# Shaping a minibinder against S-adenosylmethionine decarboxylase

A tyrosine, set in a loop between two basic residues and a glycine-proline pair, is the landmark of this site on S-adenosylmethionine decarboxylase from Methanocella. A neighboring helix adds charged and hydrophobic side chains.

The target sequence: MNNRFAPGEEIWGLEASLDIHGCNGKIDNADAVKIYVAELCELIKMKRYGPCLVERFGAPGTDLEGLSMFQFIETSCISGHFSPSTKSAYINVFSCADYDPEVVRKFTEKYFGAHDTKMLVNPRK

The starting binder, 93 residues long: SSEEEAAAARRLMQRHAREGMAVHLRILALFERATTAAEINATYDEAARELGAVKEEYLREVKTPENKRVVRIDFEGHMAFFERVQAQKLRQQ

Predicted structure:
């Protein structure tokens, strides 16, 4: 499937970068992260391509420890890193198919119980 | 104890993810060698059978609805990948 962004706009795709804070314990649960990605993809109508990869990196007990996530979607990807020690998540939704970044932000905040989200939307040309 | 049960559940989910990925990589190798439509289709059928078997085994072993959901999510992801590989290979033969 090859989706185009709004007619008359000279953009190739969108990237929404989310920094969220005050997250609940789901950010430290690999299975909860996989569910988040699957539900987000259903919500923004992005077909998942392959399994969602979630791996723990960083030395235990340090601010470096947390889950990293990667999900192929059609022609694009979703990725992130989750920091339990700071109760923060850093998520990128990159797609050439159109989606509403505010839908992404609201769902992400609700799922992780977070507030105070910083979101940047970068049109890719 | 509940600690032992939680640790066992984590090991079970890790084993599920590793087993699924092991099958995935083996099927990819088979697709690399498949050159005819018959071989390509047979390889897809094998992926469905083997990944389906992993799914059914772990649906019986895992206890929580959340973990059962993860088993299904992973299966769907694997199959979506091979649906695309199959289609691409058929276009190229």
């Amino acid at each position: 499937m090859n989706n185009r962004f709004a007619p008359g706009e000279e953009i190739w795709g969108l990237e929404a970068s989310l920094d969220i804070h005050g997250c609940n314990g789901k950010i430290d649960n690999a299975d909860a992260v996989k569910i988040y990605v699957a539900e987000l993809c259903e919500l923004i109508k992005m077909k998942r391509y392959g399994p969602c990869l979630v791996e723990r990196f960083g030395a235990p007990g340090t601010d470096l420890e947390g889950l990293s996530m990667f999900q192929f979607i059609e022609t694009s990807c979703i990725s992130g890193h989750f920091s339990p020690s700071t109760k923060s998540a850093y998520i990128n939704v990159f797609s050439c198919a159109d989606y509403d970044p505010e839908v992404v932000r609201k769902f992400t905040e609700k799922y992780f119980g977070a507030h105070d989200t910083k979101m940047l939307v970068n049109p890719r040309k | 104890s509940s600690e032992e049960e939680a640790a066992a559940a984590r090991r079970l989910m890790q084993r599920h993810a590793r087993e699924g990925m092991a099958v995935h990589l083996r099927i990819l190798a088979l697709f690399e060698r498949a050159t005819t439509a018959a071989e390509i289709n047979a390889t897809y059928d094998e992926a469905a059978r083997e990944l389906g078997a992993v799914k059914e085994e772990y649906l019986r072993e895992v206890k929580t609805p959340e973990n059962k959901r993860v088993v299904r999510i992973d299966f769907e992801g694997h199959m979506a990948f091979f649906e695309r590989v199959q289609a691409q290979k058929l276009r190229q033969q």

Every structure here is predicted, and every verdict on binding is computed from those structures rather than measured.

The binder starts with its third helix across the site. Its R69, V70, I73 and D74 meet the target helix around K34 and I35, while its G77, H78, F81 and R84 follow the target loop from Y49 to P51. Each new design mutates the working design, meaning the best binder so far.

## The third helix and the tyrosine loop

Would you keep a design with V to A at position 70 and F to Y at position 81? Drop it; predicted binding suffers badly. In the working design, V70 rests on target D31 and I35, and F81 on target Y49 and G50. The mutant cannot be placed reliably. Alanine offers less hydrophobic surface and tyrosine adds a hydroxyl to accommodate, so either could be responsible.

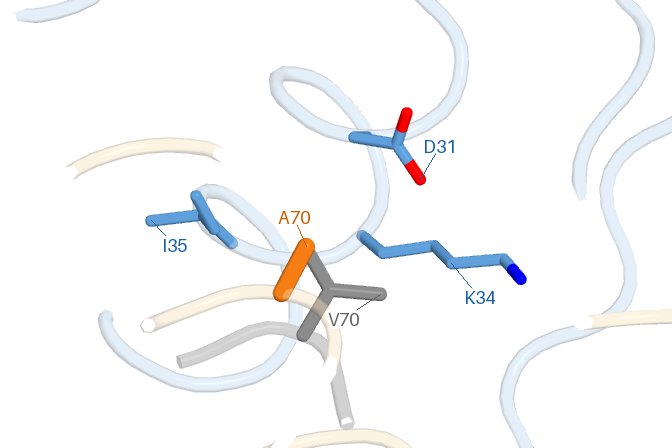
V to A at position 70 near target D31, K34 and I35, with the old side chain gray, the new one orange and target residues blue. These views use one predicted model apiece and draw its polar contacts as dashes; the discussion ignores those that don't recur across predictions.

Does a design with G to D at position 77 and R to Q at position 84 at least match the working design? No, it is predicted to fall short. Binder G77 makes a backbone hydrogen bond with target G50, and binder R84 leans on target Y49. No dependable pose emerges afterward. A side chain at 77 may crowd the closely approaching backbones.

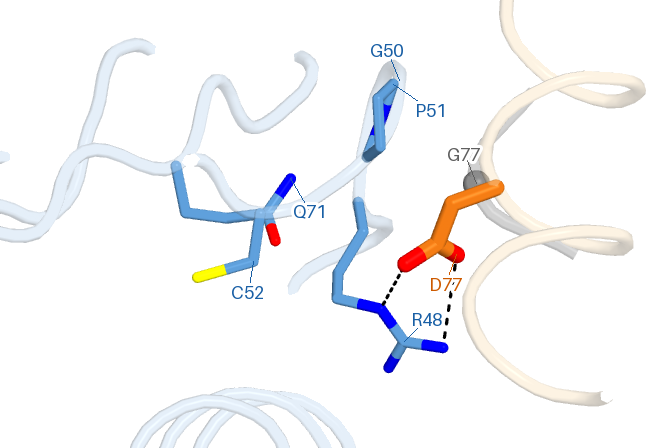
G to D at position 77 beside target R48, G50 and P51.

Is the binder better, worse or the same with I to D at position 73 and F to A at position 81? Far worse in the prediction, with its placement uncertain. Binder I73 normally covers target I35 and A38, a nonpolar patch where burying aspartate should be costly. Alanine also removes the ring lying against target Y49.

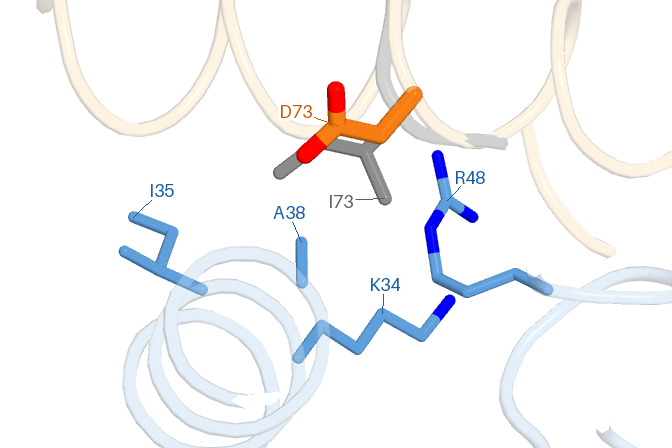
I to D at position 73, overlaid on the earlier pose, near target I35, A38 and R48.

Would you keep A to Y at position 80 with R to Y at position 84? Drop them; modelled binding falls sharply. Binder A80 only grazes target K47, R48 and Y49, and binder R84 lies against that tyrosine. Two bulky rings may overfill this space, though the mutant has no trustworthy pose to confirm it.

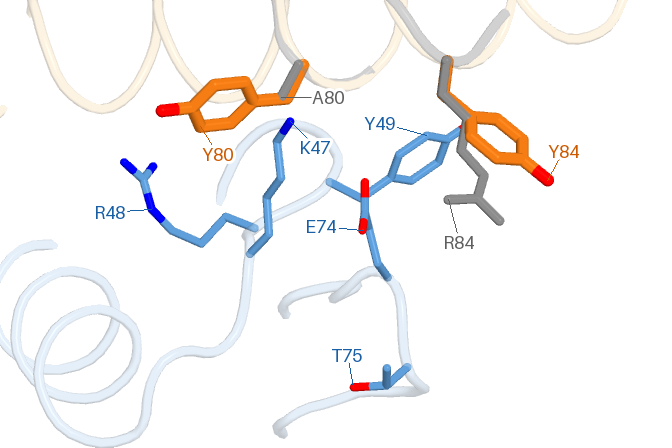
A to Y at position 80 and R to Y at position 84 around target K47, R48 and Y49.

With the working design as the bar, do S to T at position 2 and A to N at position 80 clear it? Yes, they are predicted to surpass it, and both carry forward. Position 2, in the first helix, has no lasting target contact either way. Where alanine hardly reached, N80 packs against target K47 and Y49 and hydrogen bonds to the R48 backbone. A compact amide plausibly suits this loop, although neither mutation is tested alone.

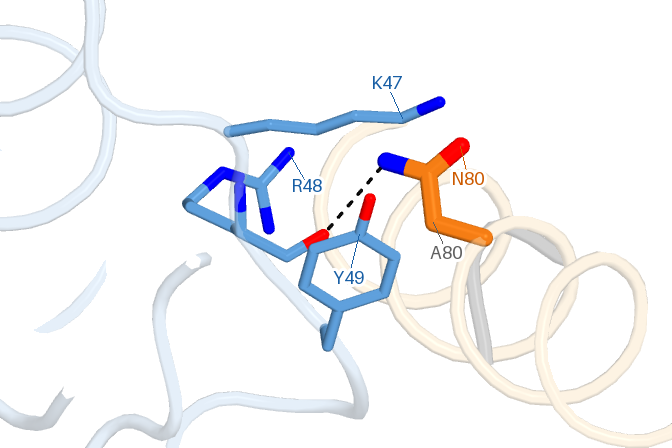
A to N at position 80 facing target K47, R48 and Y49.

Do T to S at position 64 and F to A at position 81 leave binding better, worse or unchanged? Much worse, as computed. Position 64 sits in a binder loop without steady target contact before or after. A81 still touches target Y49 but loses G50, and binder N80 slips off target Y49 too. Alanine seems too small to support this packing.

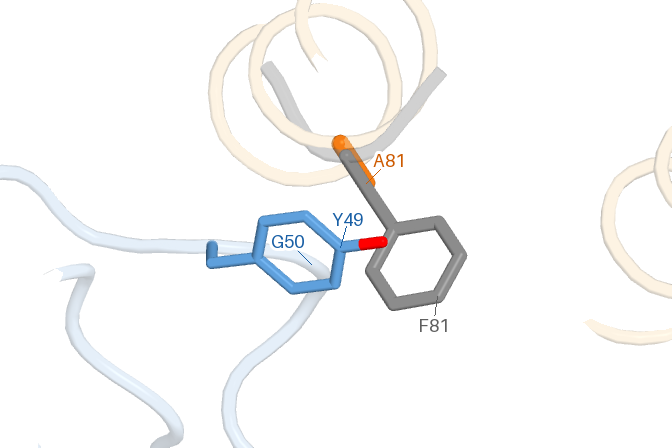
F to A at position 81 against target Y49 and G50.

## The first helix alongside the third

Keep or drop H to F at position 24 with E to M at position 66? Drop them; expected binding is far poorer. Binder H24, in the first helix, merely brushes target P51, as binder E66 in the third does target I35. The more hydrophobic mutant finds no convincing pose, and such light contacts do not explain the loss.

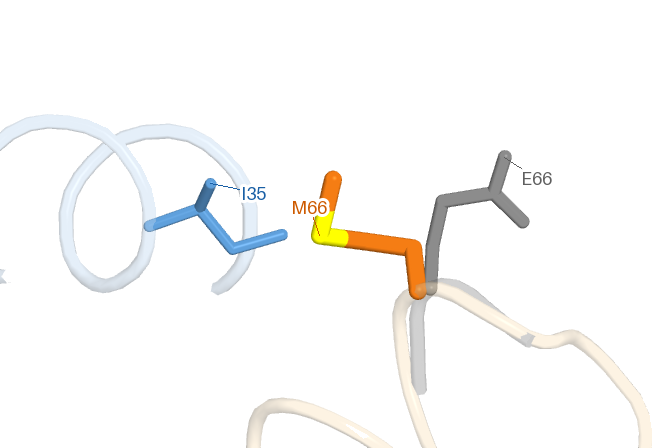
E to M at position 66, overlaid on the earlier pose, near target I35.

Is a design with A to D at position 17 and F to L at position 81 at least as good as the working design? Yes, it is predicted to be far better, and it becomes the working design. Binder A17 scarcely reached target K34, whereas D17 forms a salt bridge with it from the first helix. L81 preserves the packing on target Y49 and G50, so a ring appears unnecessary. Binder R84 also gains a salt bridge to target E74. Each mutation's share remains unknown.

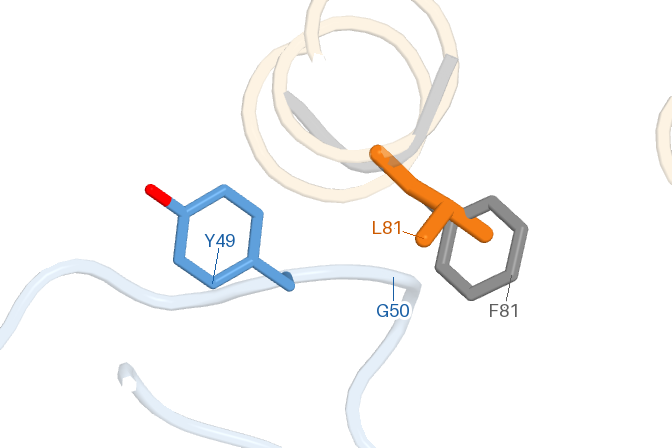
F to L at position 81 beside target Y49 and G50.

Better, worse or the same with V to Y at position 70 and E to D at position 83? Far worse, by prediction. Binder V70 fits against target D31 and I35, while binder E83 now only skims target K47. The mutant's pose is unresolved, but tyrosine may be too large for the valine's place.

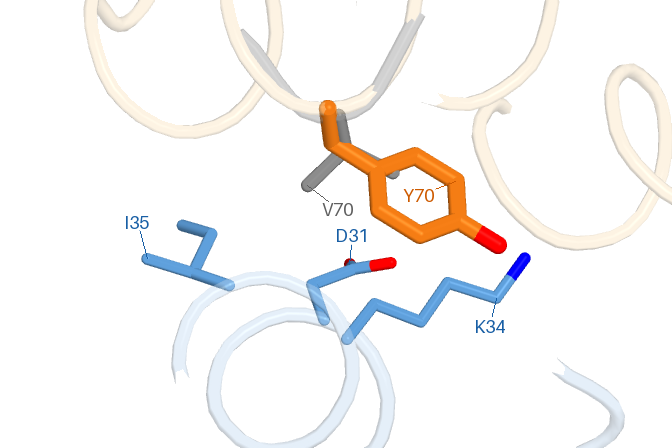
V to Y at position 70, overlaid on the earlier pose, near target D31, K34 and I35.

Would you keep D to Y at position 17 with N to D at position 80? Drop them; predicted binding suffers greatly. Y17 trades the salt bridge to target K34 for packing and a hydrogen bond to target E55. D80 pairs with target K47 but gives up asparagine's packing and backbone hydrogen bond, perhaps because aspartate lacks the donor group. New contacts from binder M21 and H24 around target P51 evidently do not compensate.

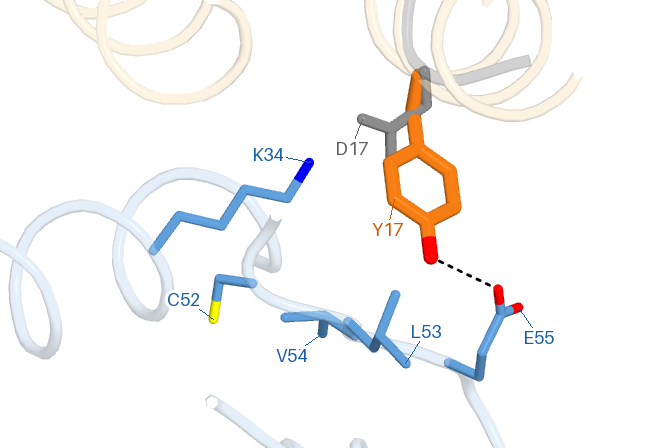
D to Y at position 17 near target K34 and E55.

## The edges of the interface

Do N to Q at position 67 and R to M at position 84 meet the working design's standard? Yes, they exceed it in the prediction, and both are retained. Either amide at 67 only brushes target D31. M84 keeps the packing on target Y49 without arginine's salt bridge to target E74. Meanwhile binder E66 settles onto target I35, and binder L81 leaves target G50. Flexible, nonpolar methionine may suit the tyrosine ring, but its effect is not isolated.

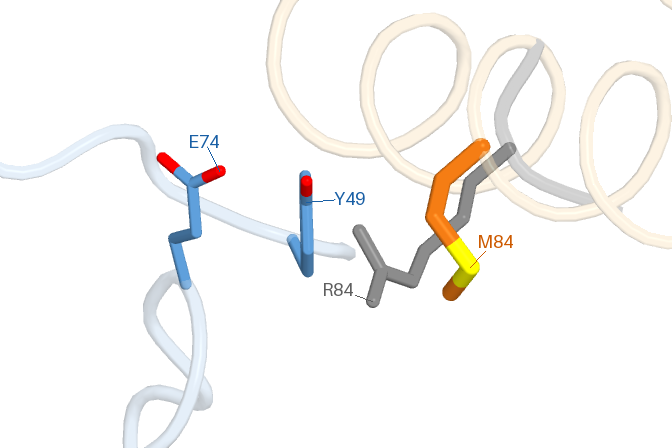
R to M at position 84 with target Y49 and E74.

How does a design with E to F at position 66 and H to E at position 78 compare? It is computed to be much worse. F66 extends its contact from target I35 to D31 and A32, and E78 touches target P51 as histidine did. However, binder E76 now lies near target E42. Repulsion between those acids may contribute, and broader packing is no guarantee of improvement.

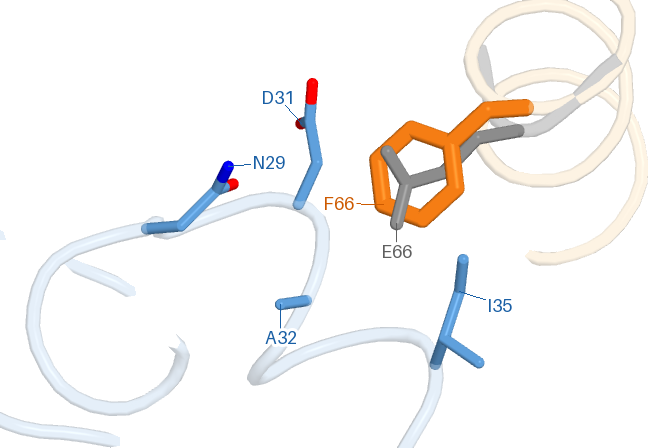
E to F at position 66 by target D31, A32 and I35.

Keep or drop M to I at position 21 with H to Y at position 24? Drop them; modelled binding weakens greatly. In the first helix, I21 loses methionine's faint touch on target P51 and L53, while Y24 packs more fully on that proline. Binder E83 gains a salt bridge to target K47. These contacts leave the setback unexplained.

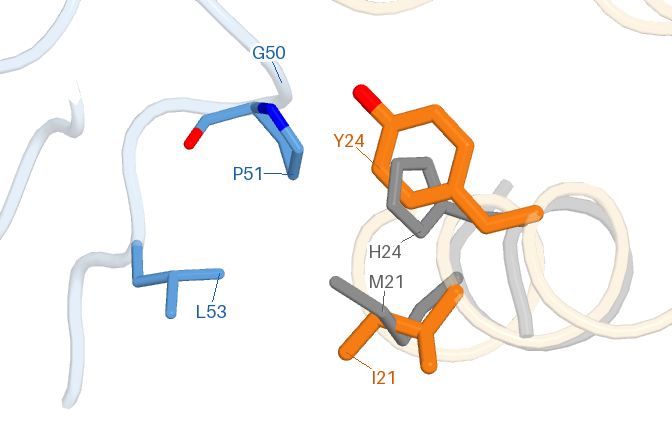
M to I at position 21 and H to Y at position 24 near target G50, P51 and L53.

## The middle of the interface

Does a design with E to M at position 66 and V to F at position 70 hold level with the working design? No, it is predicted to fall far short. M66 adds target A32 to its I35 contact, and F70 shifts from target D31 to K34 while still touching I35. Binder I73 loses target I35, and binder D74 loses its salt bridge to target K34. The ring may be displacing its neighbors.

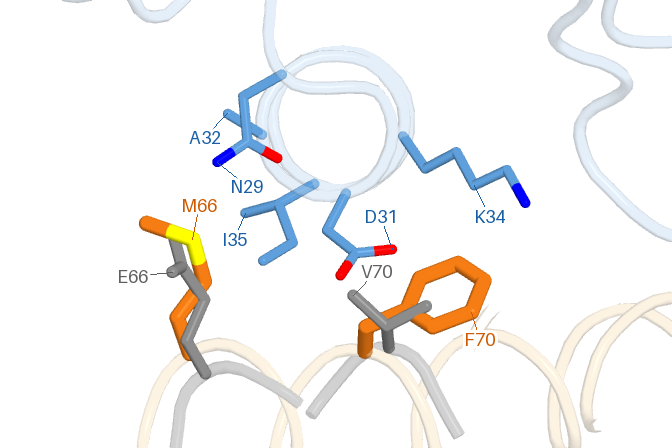
V to F at position 70 and E to M at position 66 along target A32, K34 and I35.

Is binding better, worse or the same with E to D at position 76 and G to D at position 77? Worse, as modelled. The shorter D76 loses the salt bridge to target R48, which D77 takes over while keeping the backbone bond to target G50. Yet binder I73 loses its hold on target I35 and R48, and binder N80 leaves target K47. Making room at 77 may disturb the surrounding fit.

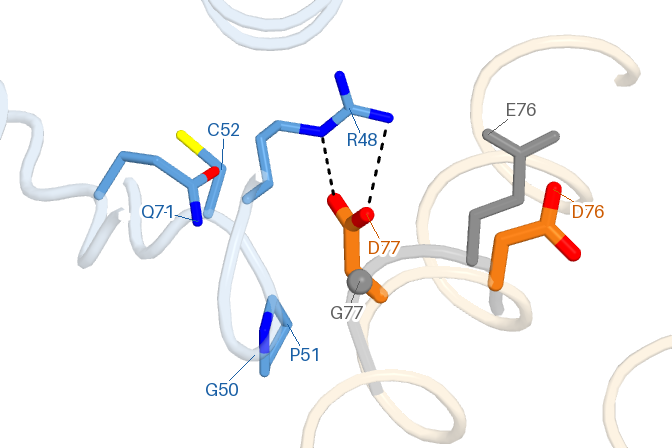
G to D at position 77 and E to D at position 76 near target R48 and G50.

Would you keep M to T at position 13 with G to I at position 77? Drop them; expected binding deteriorates sharply, and no reliable pose remains. Binder M13 reaches target D31 from the first helix, a distance threonine may not span. Branched isoleucine probably obstructs the close approach that glycine makes to target G50.

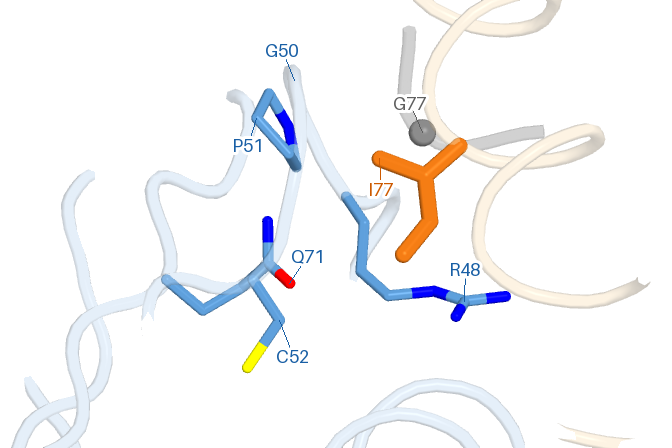
G to I at position 77 beside target R48, G50 and P51.

Do E to I at position 66 and I to W at position 73 clear the working design's bar? No, predicted binding falls short. I66 loosens on target I35. W73 keeps isoleucine's contacts and adds packing on target E39 and R48, while binder R69 loses its packing on that glutamate. Binder Q67, V70 and E83 also gain contacts, so the contacts offer no clear explanation.

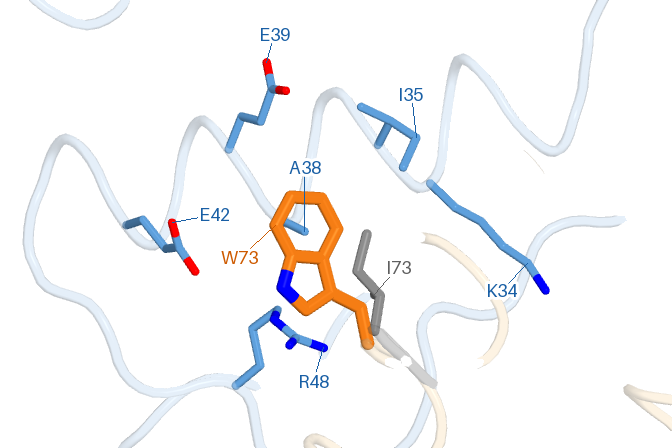
I to W at position 73 among target I35, A38, E39 and R48.

## The whole interface

The best design is predicted to bind far better than the start. It carries S to T at position 2, A to D at 17, N to Q at 67, A to N at 80, F to L at 81 and R to M at 84.

Its sequence: STEEEAAAARRLMQRHDREGMAVHLRILALFERATTAAEINATYDEAARELGAVKEEYLREVKTPEQKRVVRIDFEGHMNLFEMVQAQKLRQQ

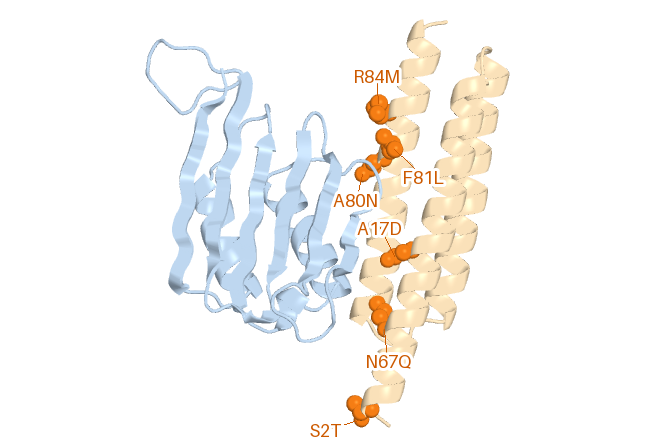
The final complex, with the target pale blue, the binder pale orange and side chains that differ from the start as orange spheres.

Against the target helix, the predictions favor medium-sized hydrophobic side chains, binder V70 and I73, over target I35. Complementary charges surround them: binder D17 and D74 pair with target K34, and binder R69 with target E39.

Along the target loop, they favor binder E76 reaching target R48, glycine at 77 against target G50, and a neutral amide at 80 bonding to the loop backbone. Leucine at 81 and methionine at 84 supply nonpolar packing on target Y49.

Because the mutations come in pairs, these preferences are inferences. The predictions argue against aromatic rings at binder positions 24, 70, 73 and 80, alanine at 70 or 81, aspartate at 73 or 80, and adding a side chain at 77. They favor new contacts that leave this central fit intact.